# Recognizing a strand and its flanks on UPF0102 protein DCR49_06690

An exposed β-strand offers backbone hydrogen bonds, but water already satisfies them. A binder must compete with that water while fitting its side chains to the surrounding surface. On UPF0102 protein DCR49_06690 from a Delongbacteria bacterium, that surface mixes aromatic, aliphatic and charged groups. The binder here is a 91-residue miniprotein. Every structure described, and every gain, loss or tie, is computed rather than measured.

Target sequence: MVTSKTDNKKTGNMGEDIAAQFLEDKGFRIIQRNFRYSTFGEIDIIAKQNEYLVFIEVKTYKTEEFGEPFLLVNRKKQEKIRKLAQIFMLQKKITDIDCRFDVIGIKIGKGDLGNLINHIDNAF

Starting binder: MPGPEGTVHRFFIGGAEISVRERDREFNYYEIEVRVPNGTVYEFELKDGRIKLLSKPPITPENREFVKLALRVAASNVLDPEVVRRFIARL

The predicted pose of the binder on its target:
């Protein structure tokens, strides 16, 4: 099913908000959202958990079917996120911290069960 | 890269949490934990094409549908759907 560009942006914003709240509820401290570097790309959420600086990609789905598998981040996107993370750390003068790359998938629900959240820590 | 002990897939729905730990991906060996909304924790092992309930509390009627939902979510993403379907049919 193909959705309009505006609907995809609204869905993505909802998914990021859900992911951010989920991470805070799990004890993460959100450092920044939507870190952009020129036209190169964007990191959805940057957070700290314990001794890790965590770079998080959020994937949001409009489906009401919880049986569909979550799609993984392809290798090209993974490499872009790694480079963006390095740029972020250079700009913020962050050194000597372990980094981790997570993926959060969110299927937005409309029923009594709410949303399905899939959190893959250290995904790539 | 996954951690040294293998990948853990975590799913959260309806106040329930499902964790699936890959013990040996090549041999389809997984450990599953389902925490239902009332706080009861059920532990399962998928090994040799079969799921066993490892934890001592039996699956109560109150929790049965949450356990079924949790295992179906895991089947869609990690576990063998046929193995899960056979186990659910016995619940």
């Amino acid at each position: 099913m193909v959705t309009s560009k505006t609907d995809n942006k609204k869905t993505g914003n909802m998914g990021e908000d859900i992911a951010a709240q989920f991470l805070e509820d799990k004890g993460f401290r959100i450092i920044q959202r939507n870190f952009r570097y020129s036209t190169f790309g964007e990191i959805d959420i940057i957070a700290k958990q314990n001794e890790y600086l965590v770079f998080i990609e959020v994937k949001t789905y409009k489906t009401e079917e919880f049986g569909e598998p979550f799609l993984l981040v392809n290798r090209k996107k993974q490499e872009k996120i790694r480079k963006l993370a390095q740029i972020f750390m250079l700009q913020k003068k962050i050194t000597d911290i372990d980094c981790r790359f997570d993926v959060i998938g969110i299927k937005i629900g409309k029923g009594d069960l709410g949303n399905l959240i899939n959190h893959i820590d250290n995904a790539f | 890269m996954p951690g040294p002990e293998g990948t853990v897939h975590r799913f959260f729905i309806g106040g329930a949490e499902i964790s699936v730990r890959e013990r040996d991906r090549e041999f389809n060996y997984y450990e599953i934990e389902v925490r239902v909304p009332n706080g009861t924790v059920y532990e399962f092992e998928l090994k040799d094409g079969r799921i066993k309930l490892l934890s001592k509390p039996p699956i109560t009627p109150e929790n049965r549908e949450f356990v079924k939902l949790a295992l179906r979510v895991a089947a869609s993403n990690v576990l063998d759907p046929e193995v899960v379907r056979r186990f659910i049919a016995r619940l």

The binder's first strand pairs with the target strand through backbone hydrogen bonds from R10 to target H119 and from F12 to target I117. Binder G14 adds another to target L113, while the binder's first helix lies against target G67, F70, L113 and L116.

Each mutant is made from the parent, the best design so far, which changes only when a mutant outranks it. Target residues are always labelled as such, and all others belong to the binder.

## The first strand and its surroundings

The first mutant combines G3→P, at a loop position with no stable target contact, and S76→A, where the helix rests on target G67. Predicted affinity is higher, and both replacements are kept. P3 grazes target N122, and A76 grazes target G67 and P69. With contacts so light, a stiffer loop or a more stable helix is a plausible cause.

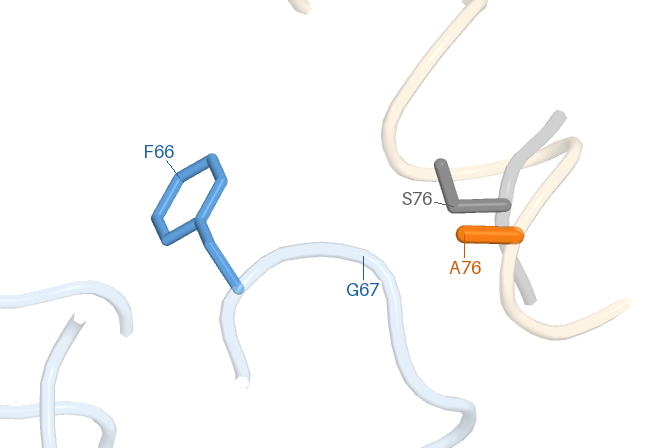
S76→A near target F66 and G67, with the old side chain gray, the new one orange and target residues blue. Throughout, dashed lines are the polar contacts of just the one model drawn; the text follows the consensus of the predictions, so the two can differ.

H9→Q and F12→Y both alter the pairing strand. H9 brushes target N118, H119 and I120, while F12 lies against target F22, K26 and I117. The mutant comes out ahead in the prediction and becomes the parent. Y12 keeps the old ring's contacts and backbone bond, and both Q9 and P3 now meet target I120. Covering that isoleucine may help, though neither replacement is tested alone.

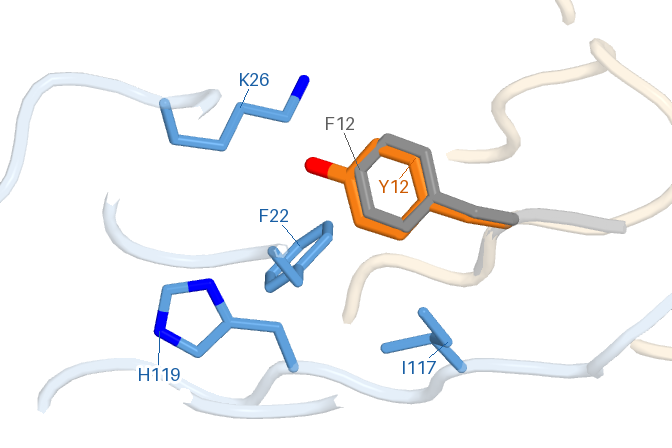
F12→Y among target F22, K26, I117 and H119.

L69→M changes a helix residue that leans on target L113. Predicted binding is about the same, so the parent stands. Methionine touches the same leucine, suggesting that either nonpolar chain serves.

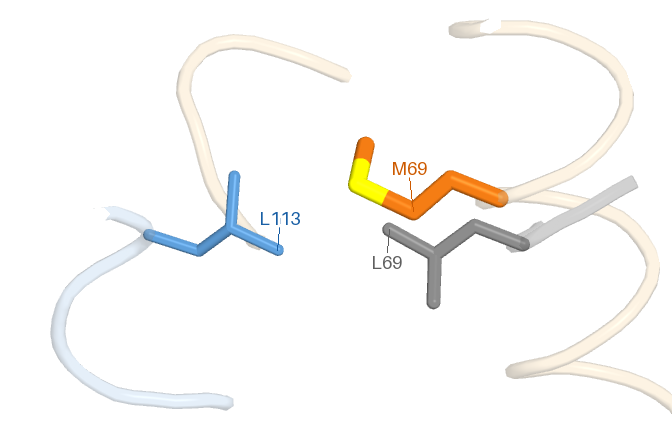
L69→M beside target L113.

In the second strand, E17→P replaces a glutamate that forms a salt bridge with target K26. Predicted binding is far weaker. Proline makes no lasting contact, P3 and Q9 leave target I120, and I13 leaves target L116. These scattered losses suggest that, besides removing the charge, proline distorts the sheet because it lacks a backbone NH.

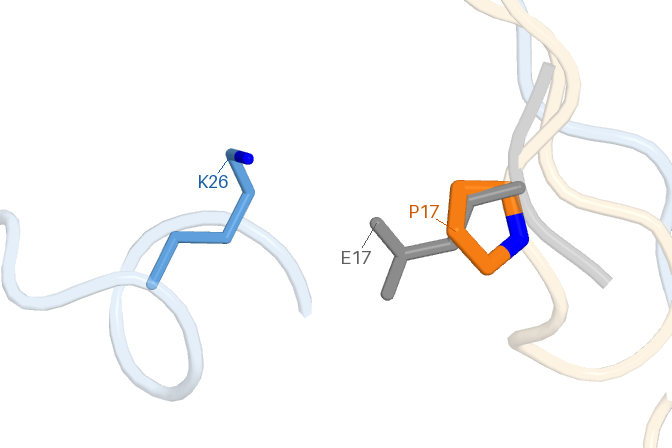
E17→P beside target K26.

F11→I replaces a ring seated against target F70 and N118. The mutant is a poorer predicted binder. I11 touches target L116 and N118 but misses target F70. Hydrogen bonds from R10 to target N118 and from N77 to the backbone of target F70 disappear, as does P3's contact with target I120. The ring's reach probably helps seat strand and helix together.

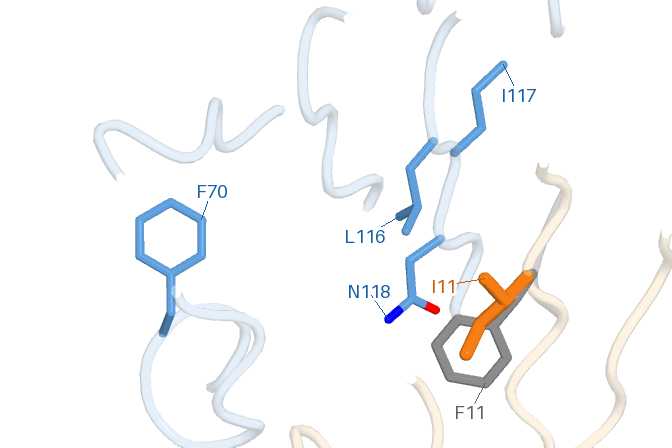
F11→I with target F70, L116, I117 and N118.

## The amino-terminal loop and the pocket beside the helix

P3→A and P4→F exchange two loop prolines, the first resting on target I120 and the second skimming target N122 and A123. Predicted affinity is lower. Neither new residue holds a target contact, perhaps because a more flexible loop drifts away.

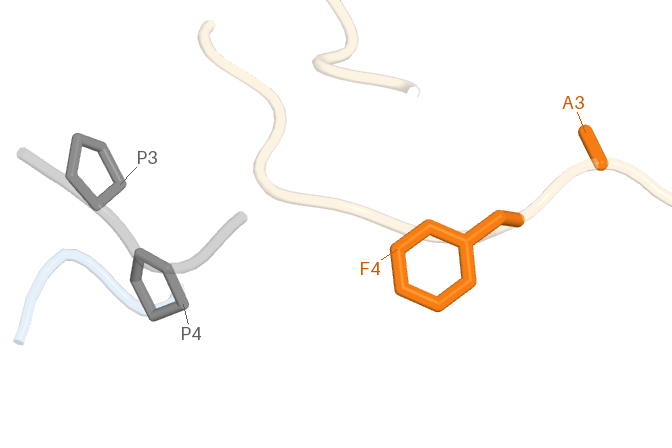
P3→A and P4→F, with the old binder laid onto the new pose.

V8→Q alters a strand residue in light contact with target H119, I120 and D121, and A76→E alters one that now sits against target G67. The prediction is essentially unchanged, and neither is kept. Q8 remains peripheral, E76 reaches target F66, and P3 loses target I120. The new contact may offset the lost one.

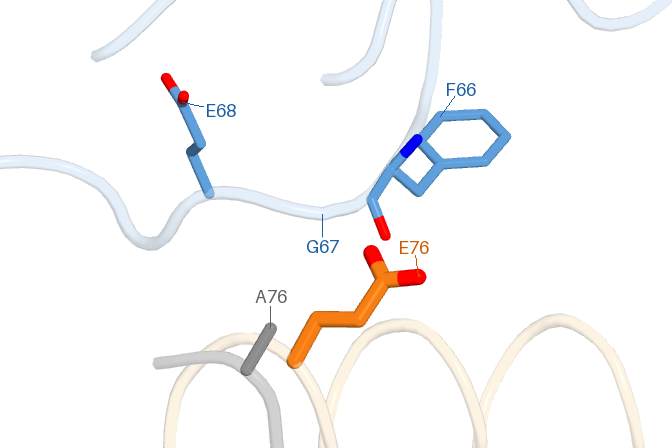
A76→E near target F66, G67 and E68.

I13→K puts a charge where isoleucine nestles among target F66, L113 and L116, while A76→Q again varies the neighbor of target G67. This mutant roughly ties with the parent in predicted affinity. K13 retains both target leucines and hydrogen-bonds to the backbone of target G114, while Q76 only grazes target F66. P3's contact with target I120 and N77's bond to target F70 are lost. Lysine's methylene groups probably stand in for isoleucine, and its new bond may balance the losses.

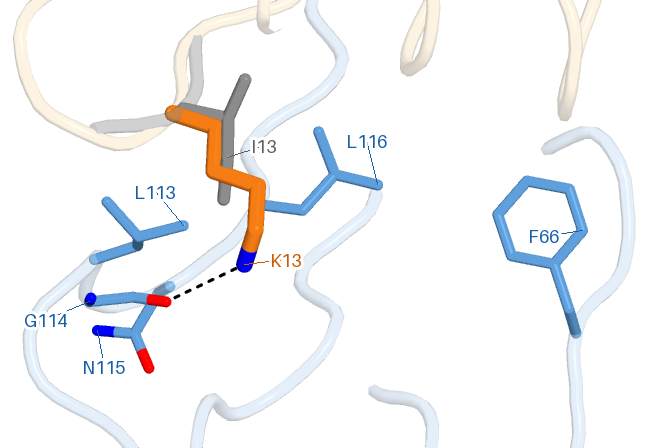
I13→K with target F66, L113, G114 and L116.

## The paired strands and their periphery

R10→E reverses a charge that pairs with target D121, at a residue whose backbone bonds to target N118 and H119. It comes with L69→Q, at the helix contact with target L113. The mutant falls far behind in the prediction. No reliable bound arrangement emerges, so contacts cannot explain the result. Repulsion from target D121 and reduced nonpolar cover for target L113 are both candidates.

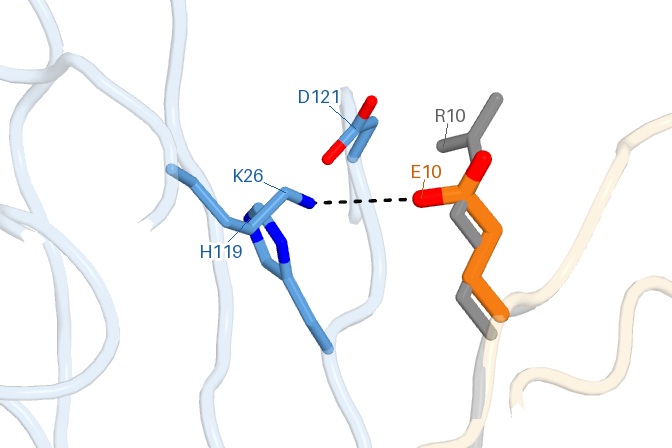
R10→E with target K26, H119 and D121.

Q9→I changes the side chain lying on target I120, and G14→D changes the loop residue bonded to the backbone of target L113. Predicted affinity is much lower, and the binder's placement becomes uncertain. The turn may need a backbone shape that favors glycine, but an effect of I9 cannot be excluded.

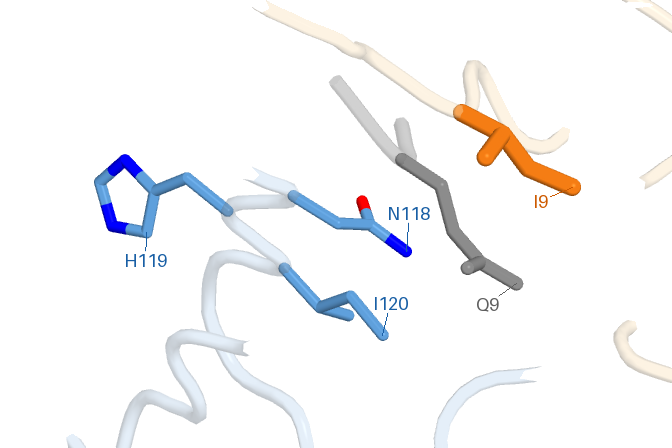
Q9→I with target N118, H119 and I120.

V8→T and S19→E modify the sheet, where V8 skims target H119, I120 and D121 and S19 has no regular target partner. Predicted binding is stronger, and this mutant becomes the parent. T8 makes the same faint contacts and E19 makes no steady ones, leaving the gain unexplained by direct contact.

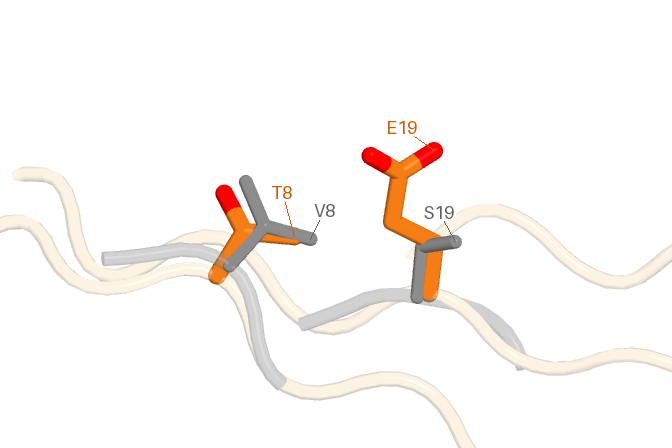
V8→T and S19→E on the binder.

R10→Y replaces the salt-bridge partner of target D121, and N77→A replaces the amide that touches target F70 and bonds to its backbone. Predicted affinity holds about level, and the parent is retained. Both side-chain interactions vanish, but Y10 preserves the backbone bonds and F11 gains target L116. The salt bridge and the amide thus appear dispensable in this combination.

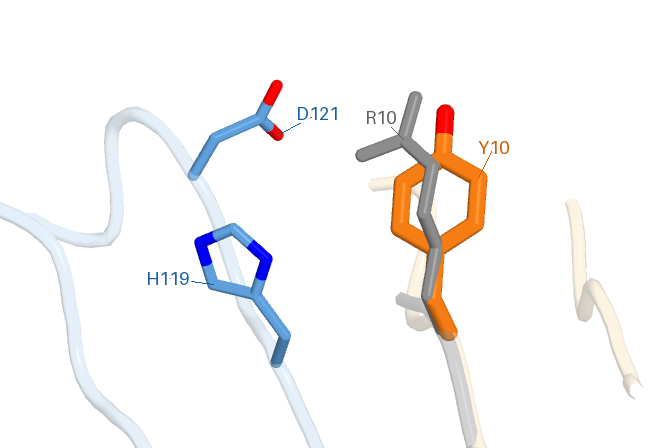
R10→Y beside target H119 and D121.

F27→K changes a loop residue with no persistent target contact. The prediction shows little difference, and the replacement is set aside. Lysine also stays off the target, which probably accounts for the tie.

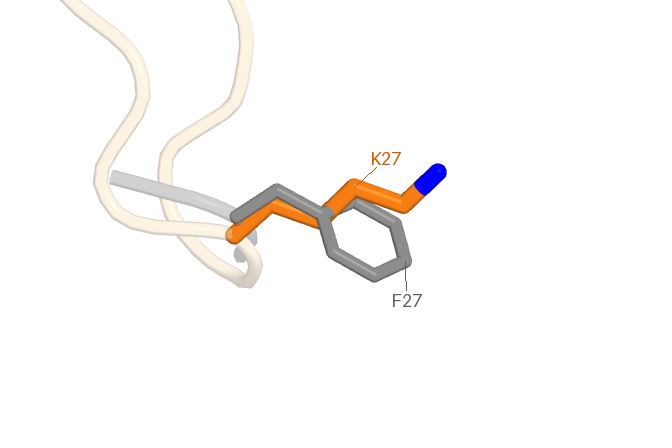
F27→K in a binder loop.

R10→G and N77→F revisit the partners of target D121 and F70. The result is a far poorer predicted binder. G10 keeps the backbone bonds, while F77 lies on target E68 and P69. M1 moves from target R75 to target L72, F11 gains target L116, and target K26 trades its salt bridge with E17 for a hydrogen bond with Y12. Since tyrosine and alanine are tolerated at these positions, the likelier causes are glycine loosening the strand or the bulky F77 shifting the fit.

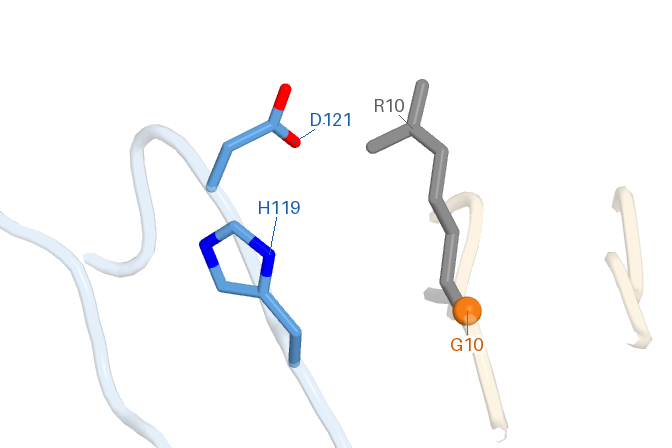
R10→G beside target H119 and D121.

## The nonpolar flanks

P3→Y and T8→Y introduce two rings. In this parent, P3 rests on target L72, and T8 lightly meets target H119, I120 and D121. The mutant comes out behind in the prediction. Yet Y3 contacts target F70, L72 and I120 and bonds to the backbone of target L71, and F11 gains target L116. Y8 merely brushes target I120, and M1 loses target R75. The added contacts may not repay the loss of proline's rigidity, or Y8 may carry the cost.

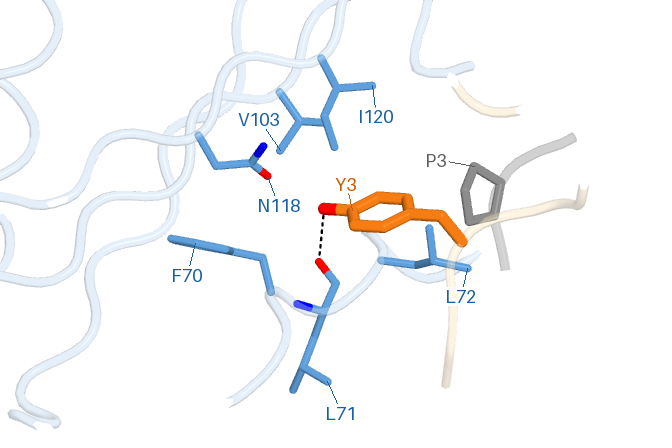
P3→Y near target F70, L71, L72 and I120, with the old binder laid onto the new pose.

V73→I adds one carbon to a helix side chain that presses on target L116. It gives a better predicted binder and is carried forward. I73 meets the same leucine, although L69 loses its contact with target L113. The larger side chain probably fills the space more snugly.

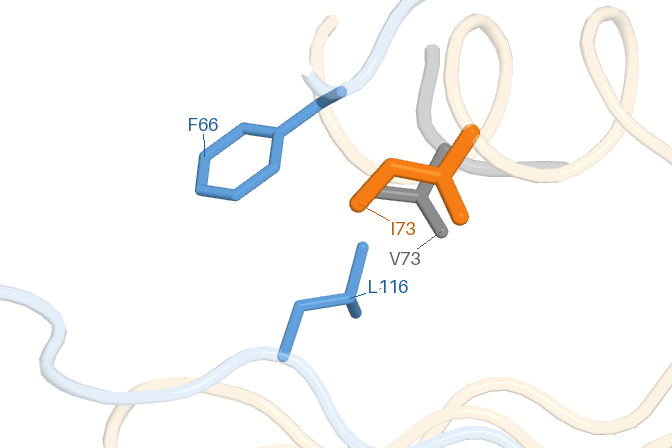
V73→I beside target F66 and L116.

I13→E and A76→E introduce two acids, one for the isoleucine among target F66, L113 and L116 and one for the alanine on target G67. Predicted binding is much weaker. E13 retains only target L116, and E76 has no stable partner. F11 exchanges target F70 for target L116, M1 leaves target R75, and target N118 bonds to Q9 instead of R10. Because E76 is tolerated in an earlier pairing, suspicion falls on E13. Glutamate offers less hydrocarbon than isoleucine or lysine and cannot donate lysine's hydrogen bond.

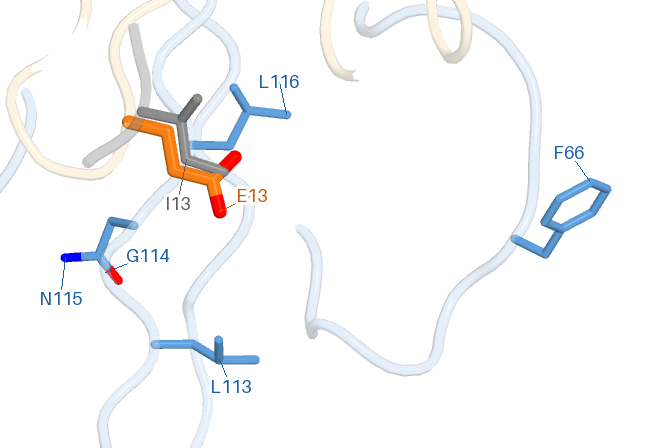
I13→E with target F66, L113, G114 and L116.

## The interface as a whole

The best design is the V73→I mutant, which also carries G3→P, V8→T, H9→Q, F12→Y, S19→E and S76→A. Its predicted affinity is far higher than that of the starting binder, and its interface is modelled with confidence.

Final binder: MPPPEGTTQRFYIGGAEIEVRERDREFNYYEIEVRVPNGTVYEFELKDGRIKLLSKPPITPENREFVKLALRIAAANVLDPEVVRRFIARL

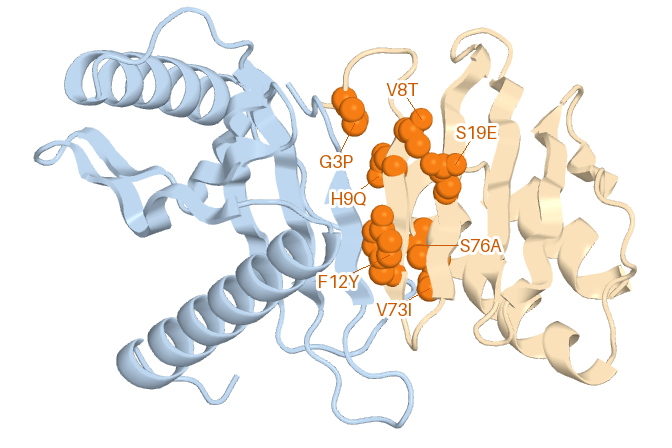
The final complex, with the target pale blue, the binder pale orange and side chains that differ from the start as orange spheres.

The predictions favor a binder whose backbone pairs with target H119, I117 and L113 through positions 10, 12 and 14. Around that pairing, they favor phenylalanine at 11 against target F70, an aromatic ring at 12 against target F22, K26 and I117, and enough hydrocarbon at 13 to cover target L113 and L116. Isoleucine at 73, also against target L116, is the only gain traced to a single replacement. Q9 on target I120 and E17 opposite target K26 support this core, and the favored designs keep prolines at 3 and 4.

Position 10 accepts arginine or tyrosine, position 69 accepts leucine or methionine, and position 76 tolerates several side chains. The predictions disfavor proline at 17 and isoleucine at 11. On the less certain evidence of paired replacements, they also disfavor acids at 10, 13 or 14, glycine at 10, and large rings at 3, 4, 8 or 77, even where a ring adds contacts.